Antibody replacements against a type 11 methyltransferase

The surface this antibody Fv covers is mostly helical, a patch of isoleucines and a tyrosine set among polar side chains. It belongs to a type 11 methyltransferase from Bacteroidota, possibly a single domain of that protein. Every structure here is computed, and every verdict on binding comes from a prediction, not a measurement.

Target sequence: MKTVKIFKTNVRNYKDVANIVTSLLIIYPSYKINFDLADGDNILRIEANQCEIDTDQIMQYMVSIGYSCEGIE

Starting antibody: VH: QVQLVQSGAEVKKPGASVKVSCKASGYINPFNLTNWVRQATGQGLEWMGWIVQFNGRTGYAQKFQGRVTMTRNTSISTAYMELSSLRSEDTAVYYCARGKSPISPLEFHYWGQGTTVTVSS VL: QSVLTQPPSVSAAPGQKVTISCSGSSSIILDNDVSWYQQLPGTAPKLLIYDDDKRPSGIPDRFSGSKSGTSATLGITGLQTGDEADYYCGTPLNDPTTTGVFGGGTKLTVL

This is the structural model for those sequences.
Amino acid sequence: MKTVKIFKTNVRNYKDVANIVTSLLIIYPSYKINFDLADGDNILRIEANQCEIDTDQIMQYMVSIGYSCEGIE
Amino acid sequence: QVQLVQSGAEVKKPGASVKVSCKASGYINPFNLTNWVRQATGQGLEWMGWIVQFNGRTGYAQKFQGRVTMTRNTSISTAYMELSSLRSEDTAVYYCARGKSPISPLEFHYWGQGTTVTVSS
Amino acid sequence: QSVLTQPPSVSAAPGQKVTISCSGSSSIILDNDVSWYQQLPGTAPKLLIYDDDKRPSGIPDRFSGSKSGTSATLGITGLQTGDEADYYCGTPLNDPTTTGVFGGGTKLTVL
Repeated sequence: MKTVKIFKTNVRNYKDVANIVTSLLIIYPSYKINFDLADGDNILRIEANQCEIDTDQIMQYMVSIGYSCEGIE
Repeated sequence: QVQLVQSGAEVKKPGASVKVSCKASGYINPFNLTNWVRQATGQGLEWMGWIVQFNGRTGYAQKFQGRVTMTRNTSISTAYMELSSLRSEDTAVYYCARGKSPISPLEFHYWGQGTTVTVSS
Repeated sequence: QSVLTQPPSVSAAPGQKVTISCSGSSSIILDNDVSWYQQLPGTAPKLLIYDDDKRPSGIPDRFSGSKSGTSATLGITGLQTGDEADYYCGTPLNDPTTTGVFGGGTKLTVL
């Protein structure tokens, strides 16, 4: 069963996206991680296969590197 | 004021193992990596690997795969590097190093003082 | 063998300018942020330049970084005898199959 979590962020450019994705994959190698920066939504999407996503840790991570991050349901 | 303080010098015989510690004080991002870098006398810096302090995940340079083990104890803010099957070529100063942010993993803003390991008969 | 190549040594007189090169492939140099480290004799390395051309707090502006094509360059102006050290470039290559996060190092002598 796949789990998906969506976050609204203030990440604004694709260099930052590349750095964030690389760093998160070091910590969580089994996650699928995508950003969509189209038209101001700046969405972080995380997918995990057969495990839960610790949304509080993801938000703490994003804040620790200087970005806003809020879960969306 | 982040400080990295390493354990003291070691003298080892070939075939033995050594374990070096690196204790952090001051604020450290829990998602940061602790890196280990060594330097033989008169030689350049050689990256050995990293450990994620938060969850203990590791990545080792291929040269050291199978001989190096990196661990940590989060409750005392300490990382460890253990190198086994020591040879004379492993004689070096061993450094721990950290960046300020996990997204800049090889910007080493903080360095330990170094630990001299001597491997001799 | 490092994937980043530096000259083994450079020298100049006090007050002069030197540059230290760090050469690699375009995929290494252009695609990654380059850092520079100073290692004074008997000490741990110290970060001089990060993100290609930025200085940490406390590093004077006579140290500069740049890159073009397959090469990154550390510039040092107004050389002082205290600048005599080993200098290393580095990149964020976390690939465990790669042997070079650092260049081979350049010894600067101030005469």

Numbering runs sequentially along each chain, without an antibody scheme. Each variant is made from, and compared with, the best design so far, called the baseline.

1. Are heavy-chain F to V at position 31, F to Y at 54 and N to M at 55 favourable or unfavourable? Result: Strongly unfavourable for predicted binding. In the baseline, heavy-chain F31 rests on target I27, Q60 and Y61, heavy-chain F54 meets target Q57, and heavy-chain N55 hydrogen-bonds to the target I27 backbone. The variant cannot be placed reliably, perhaps because valine covers less surface and methionine cannot donate that bond.

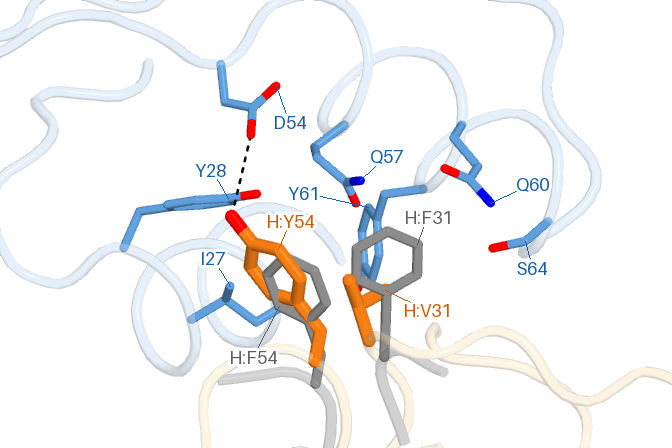
Heavy-chain F to V at 31 and F to Y at 54 near target I27, Q57 and Y61, with old side chains gray, new ones orange and target residues blue. These views use one predicted model apiece and draw its polar contacts as dashes; the text counts only contacts that most of the models share.

2. Do heavy-chain F to P at position 31, R to S at 57 and I to F at 103 make a better, worse or equivalent binder? Result: A far worse predicted binder, with no dependable pose. Heavy-chain R57 ordinarily bonds to the target I26 backbone and lies along target I27 and P29, while heavy-chain I103 covers target N19, I20 and I65. Serine probably lacks arginine's reach, though any of the replacements could be responsible.

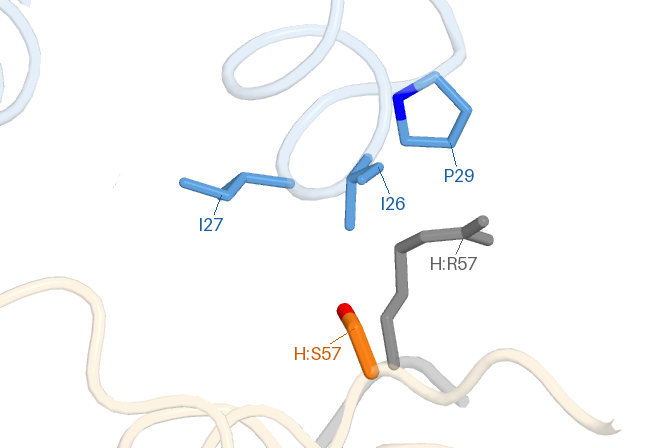
Heavy-chain R to S at 57, overlaid on the baseline pose, beside target I26, I27 and P29.

3. With heavy-chain F to V at position 31, S to I at 101 and P to F at 102, should we expect improvement? Result: No, expect a steep decline. In the baseline, heavy-chain S101 grazes target I65, and heavy-chain P102 sits against target Y61 and I65, its backbone bonded to target S23. The new placement is uncertain, but removing proline may reshape the loop while valine gives up the ring at 31.

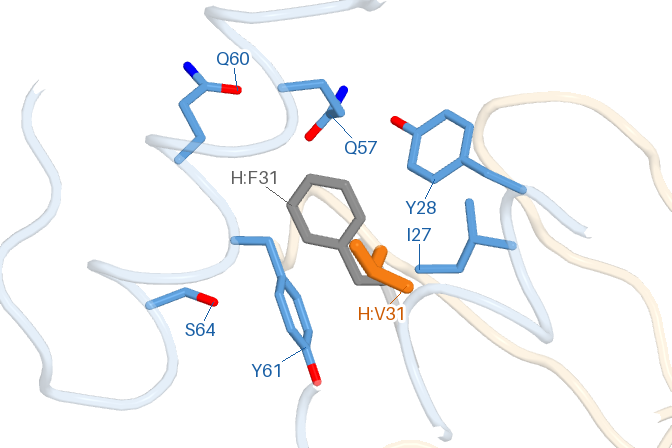
Heavy-chain F to V at 31 beside target I27, Q60 and Y61.

4. Can heavy-chain N to S at position 29 with I to D at 103 out-bind the baseline? Result: No, it is predicted to fall short. Heavy-chain N29 hydrogen-bonds to the side chain and backbone of target S64, which the shorter serine scarcely reaches. The aspartate keeps target N19 and I65 but loses I20, and heavy-chain P102 loses its bond to target S23.

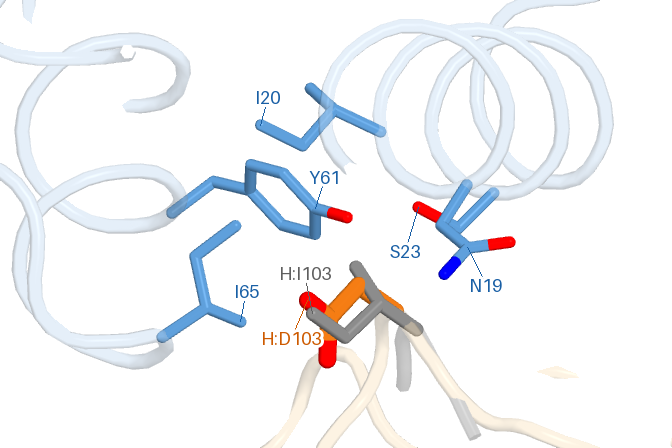
Heavy-chain I to D at 103 beside target N19, I20 and I65.

5. In which direction do heavy-chain F to Y at position 54, R to L at 57, S to V at 101 and I to D at 103 push binding? Result: Sharply downward in the prediction. No trustworthy pose emerges. One plausible cause is that leucine cannot reproduce arginine's hydrogen bond to the target I26 backbone.

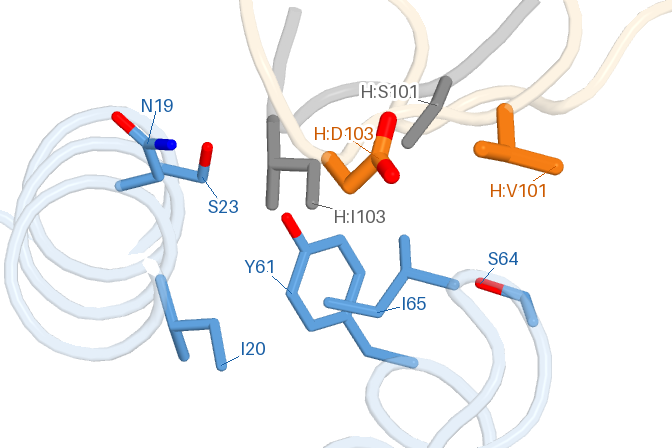
Heavy-chain I to D at 103 and S to V at 101 near target N19, I20 and I65.

6. Is it favourable or unfavourable to combine heavy-chain W to M at position 50, N to V at 55 and I to N at 103? Result: Very unfavourable, as modelled. The variant gives up the ring against target I26, the amide bonded to target I27 and a hydrophobic side chain beside target I20. Its placement is unresolved, so we cannot apportion blame.

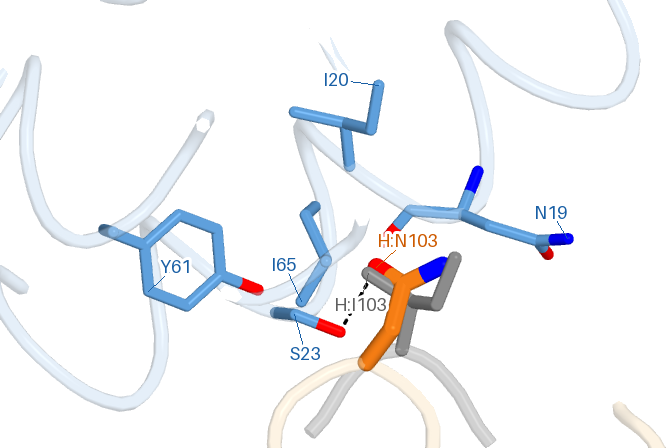
Heavy-chain I to N at 103 beside target N19, I20 and I65.

7. Take heavy-chain T to I at position 34 and I to D at 103, with light-chain I to N at 28 and L to E at 30: better, worse or equivalent? Result: About equivalent in predicted binding, so the baseline stays. Of these positions, only 103 steadily touches the target, and aspartate again loses target I20. Heavy-chain N29 and P102 lose their backbone-mediated bonds, but the asparagine still holds the side chain of target S64. Aspartate thus seems tolerable, which casts suspicion on the serine in variant 4.

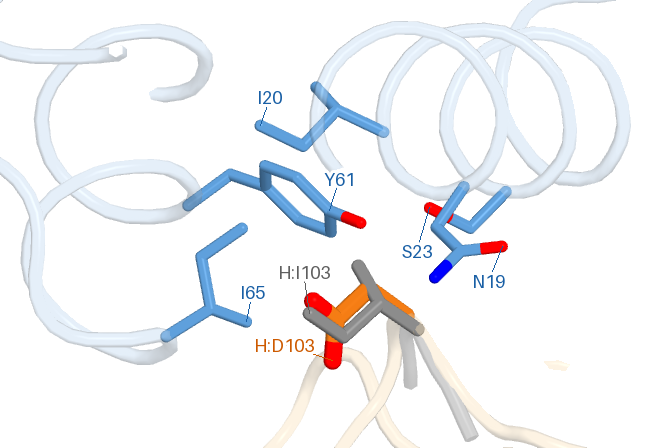
Heavy-chain I to D at 103 among target N19, I20, S23 and I65.

8. Should we expect a gain from heavy-chain F to I at position 31, N to I at 55 and R to W at 57, plus light-chain N to Y at 94? Result: No, expect a large loss. Light-chain N94 only brushes target I26, whereas the replaced heavy-chain residues surround target I27 and bond to the nearby backbone. They are the likelier culprits, although no reliable pose confirms it.

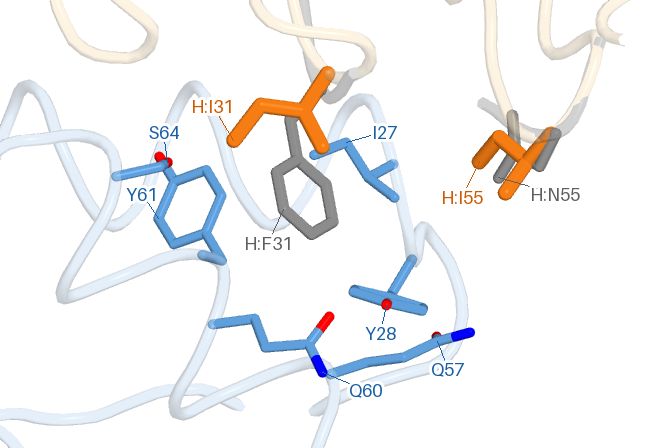
Heavy-chain F to I at 31 and N to I at 55, overlaid on the baseline pose, near target I27, Y28 and Y61.

9. Can heavy-chain F to Y at position 31 with light-chain T to F at 98 beat the baseline? Result: Yes, it is predicted to, and it becomes the baseline. The tyrosine keeps target I27 and Y61, trades Q60 for S64, and hydrogen-bonds to target Q57. Where threonine makes no lasting contact, light-chain F98 spreads over target N19, T22, S23 and I26. Heavy-chain F54 also gains target I27, and the heavy-chain I103 backbone bonds to target N19. Either replacement could drive the gain.

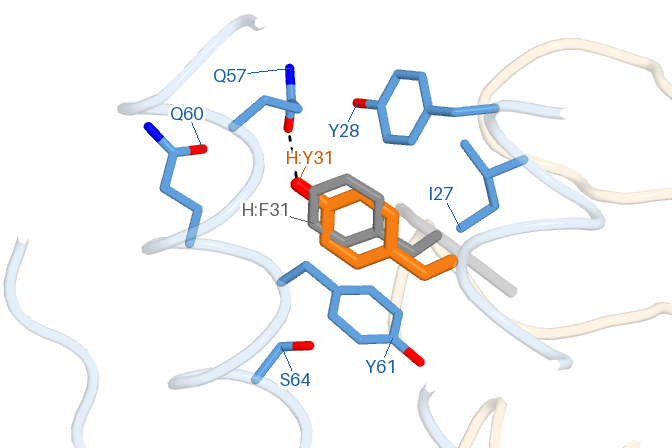
Heavy-chain F to Y at 31 beside target I27, Q57, Y61 and S64.

10. Which way do heavy-chain F to H at position 54 and P to W at 102, with light-chain P to H at 96, move binding? Result: Far downward, as computed, with no settled pose. Heavy-chain F54 lies against target I27 and Q57 in the baseline, and light-chain P96 skims target T22. Histidine is more polar than either, and tryptophan may be too bulky for proline's place against target Y61 and I65.

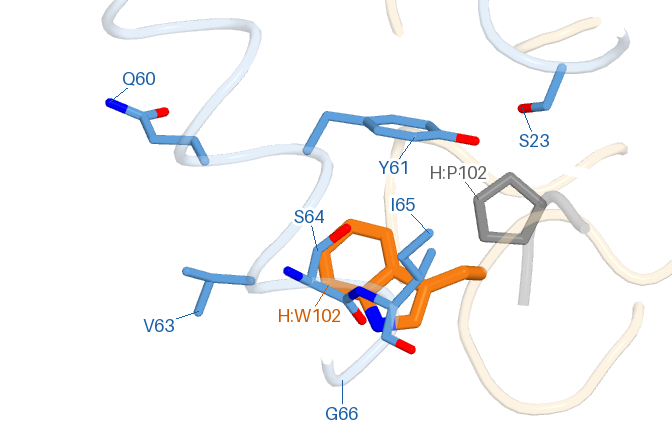
Heavy-chain P to W at 102, overlaid on the baseline pose, near target S23, Y61 and I65.

11. Are heavy-chain N to F at position 29 and Y to F at 31, with light-chain T to A at 99, favourable or unfavourable? Result: Predicted to be highly unfavourable, and the pose is uncertain. Position 31 merely regains its original residue, and light-chain T99 has no steady contact. The leading suspect is phenylalanine at 29, whose ring cannot hydrogen-bond to target S64 as asparagine does.

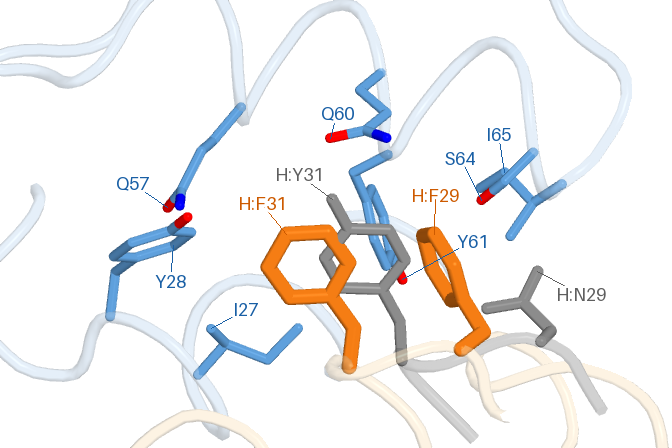
Heavy-chain Y to F at 31 and N to F at 29 near target Q57, Y61 and S64.

12. Consider heavy-chain Y to F at position 31 and Q to P at 53, with light-chain P to K at 92: better, worse or equivalent? Result: A better predicted binder, and the new baseline. Heavy-chain F31 returns to target I27, Q60 and Y61, so tyrosine's bond appears dispensable. Light-chain K92 newly reaches target T22, while heavy-chain position 53 still lacks steady contact. Heavy-chain L33 and P105 gain target I26 and light-chain F98 gains target L25, perhaps outweighing contacts lost at target I27 and N19.

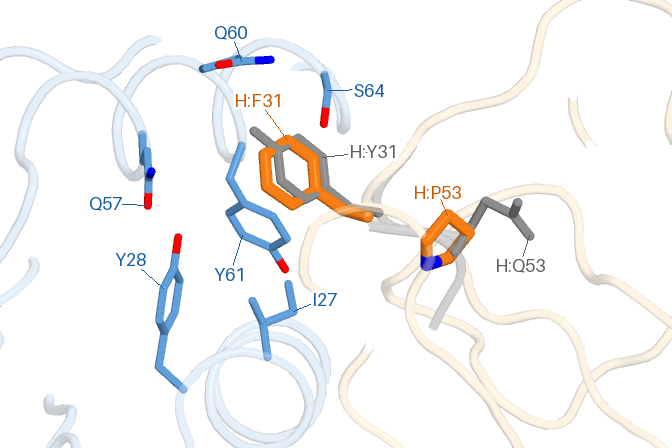
Heavy-chain Y to F at 31 and Q to P at 53, with target I27, Q60 and Y61.

13. Would heavy-chain N to W at position 55 and P to A at 102, with light-chain K to H at 92, improve the binder? Result: No, expect a severe decline. Tryptophan touches target I27, Y28 and Q57 and bonds to the last, but forfeits asparagine's backbone bond. Alanine loses target I65, histidine hardly reaches target T22, and heavy-chain F31 slips off target I27. The added contacts apparently cannot compensate.

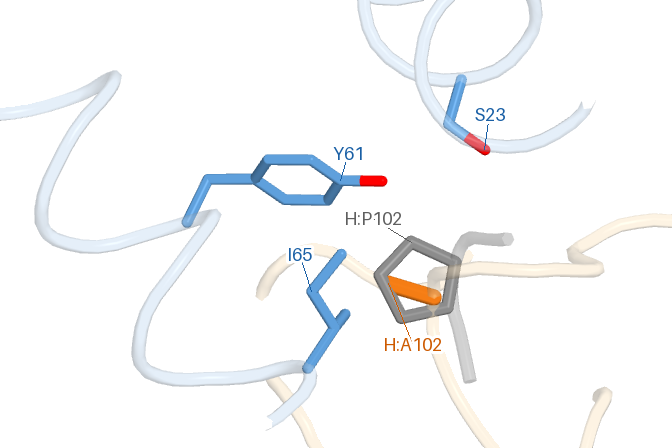
Heavy-chain P to A at 102 beside target S23, Y61 and I65.

14. Can heavy-chain F to L at position 54, I to D at 103 and L to F at 106, with light-chain P to S at 96, out-bind the baseline? Result: Yes, by prediction, and all are carried forward. Leucine keeps target Q57, and aspartate here retains target N19, I20 and I65. The phenylalanine just grazes target I26, and the serine makes no steady contact. Heavy-chain F31 gains target Q57 and heavy-chain V52 gains target I27, while heavy-chain P102 loses its bond and P105 loosens. These contacts do not clearly explain the gain.

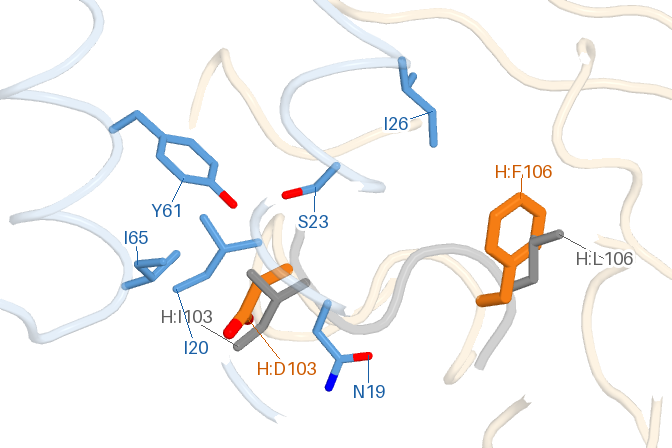
Heavy-chain I to D at 103 and L to F at 106 near target N19, I20, I26 and I65.

15. Where do heavy-chain L to T at position 54 and D to L at 103 push binding? Result: Downward, in the model. Leucine at 103 touches the same target residues as aspartate, while threonine largely lets go of target Q57. Position 54 may need a larger nonpolar side chain, though neither replacement is tested alone.

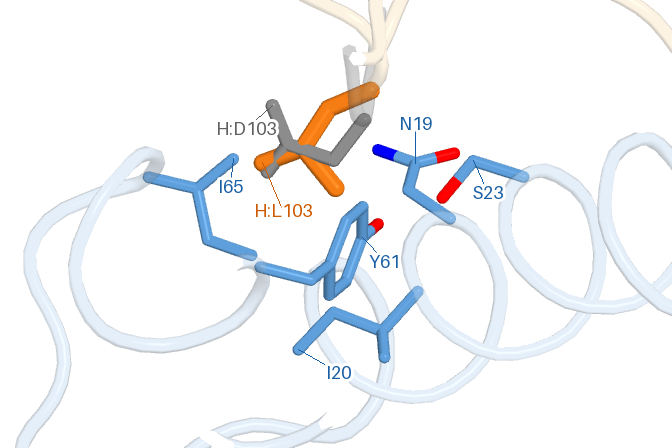
Heavy-chain D to L at 103 beside target N19, I20 and I65.

16. Are heavy-chain R to Y at position 57 and P to F at 105 favourable or unfavourable? Result: Strongly unfavourable for computed binding. Tyrosine lies on target I27 and P29 but lacks arginine's backbone bond. Phenylalanine covers target N19, T22, S23 and I26, far more than proline does. Yet light-chain D51 loses its salt bridge to target K15, light-chain K92 leaves target T22, and heavy-chain V52 leaves target I27. The new bulk may be displacing its neighbours.

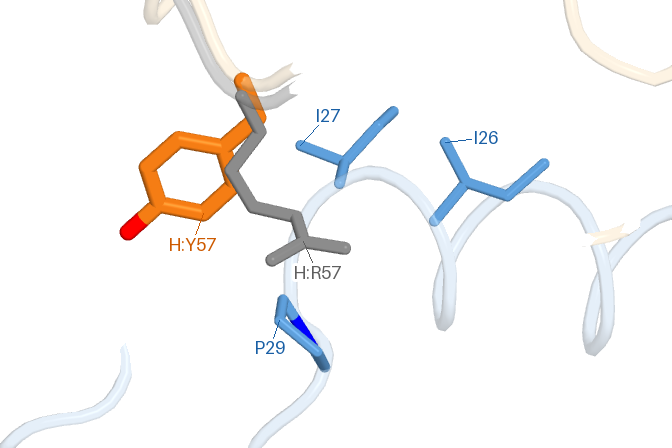
Heavy-chain R to Y at 57 beside target I26, I27 and P29.

Variant 14 is the overall best, with a confidently modelled interface and far better predicted binding than the start. It carries heavy-chain P53, L54, D103 and F106 and light-chain K92, S96 and F98.

Final antibody: VH: QVQLVQSGAEVKKPGASVKVSCKASGYINPFNLTNWVRQATGQGLEWMGWIVPLNGRTGYAQKFQGRVTMTRNTSISTAYMELSSLRSEDTAVYYCARGKSPDSPFEFHYWGQGTTVTVSS VL: QSVLTQPPSVSAAPGQKVTISCSGSSSIILDNDVSWYQQLPGTAPKLLIYDDDKRPSGIPDRFSGSKSGTSATLGITGLQTGDEADYYCGTKLNDSTFTGVFGGGTKLTVL

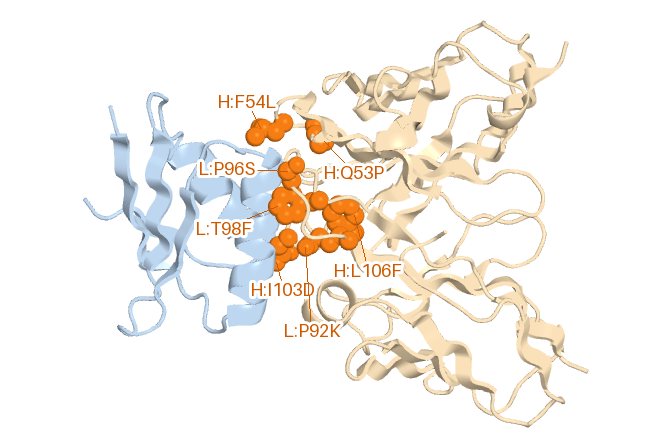
The whole final complex, with the target pale blue, the antibody pale orange and side chains that differ from the start as orange spheres.

What does this target want? The predictions favour hydrophobic cover at the centre: an aromatic ring at heavy-chain 31 over target I27 and Y61, heavy-chain L33 and W50 on target I26, and compact heavy-chain P102 against target Y61 and I65. Around that, they favour hydrogen bonds from heavy-chain N29 to target S64 and from heavy-chain N55 and R57 to the target backbone, with acidic light-chain D33 and D51 facing target K15.

The best design also sets light-chain F98 and K92 against the helix bearing target T22. Heavy-chain 54 accepts leucine or phenylalanine, and 103 accepts isoleucine or aspartate. Because the replacements come in groups, these preferences remain inferences. The predictions argue against shrinking heavy-chain 31, replacing heavy-chain P102, or trading the hydrogen-bonding side chains for bulk, even when that bulk adds contacts.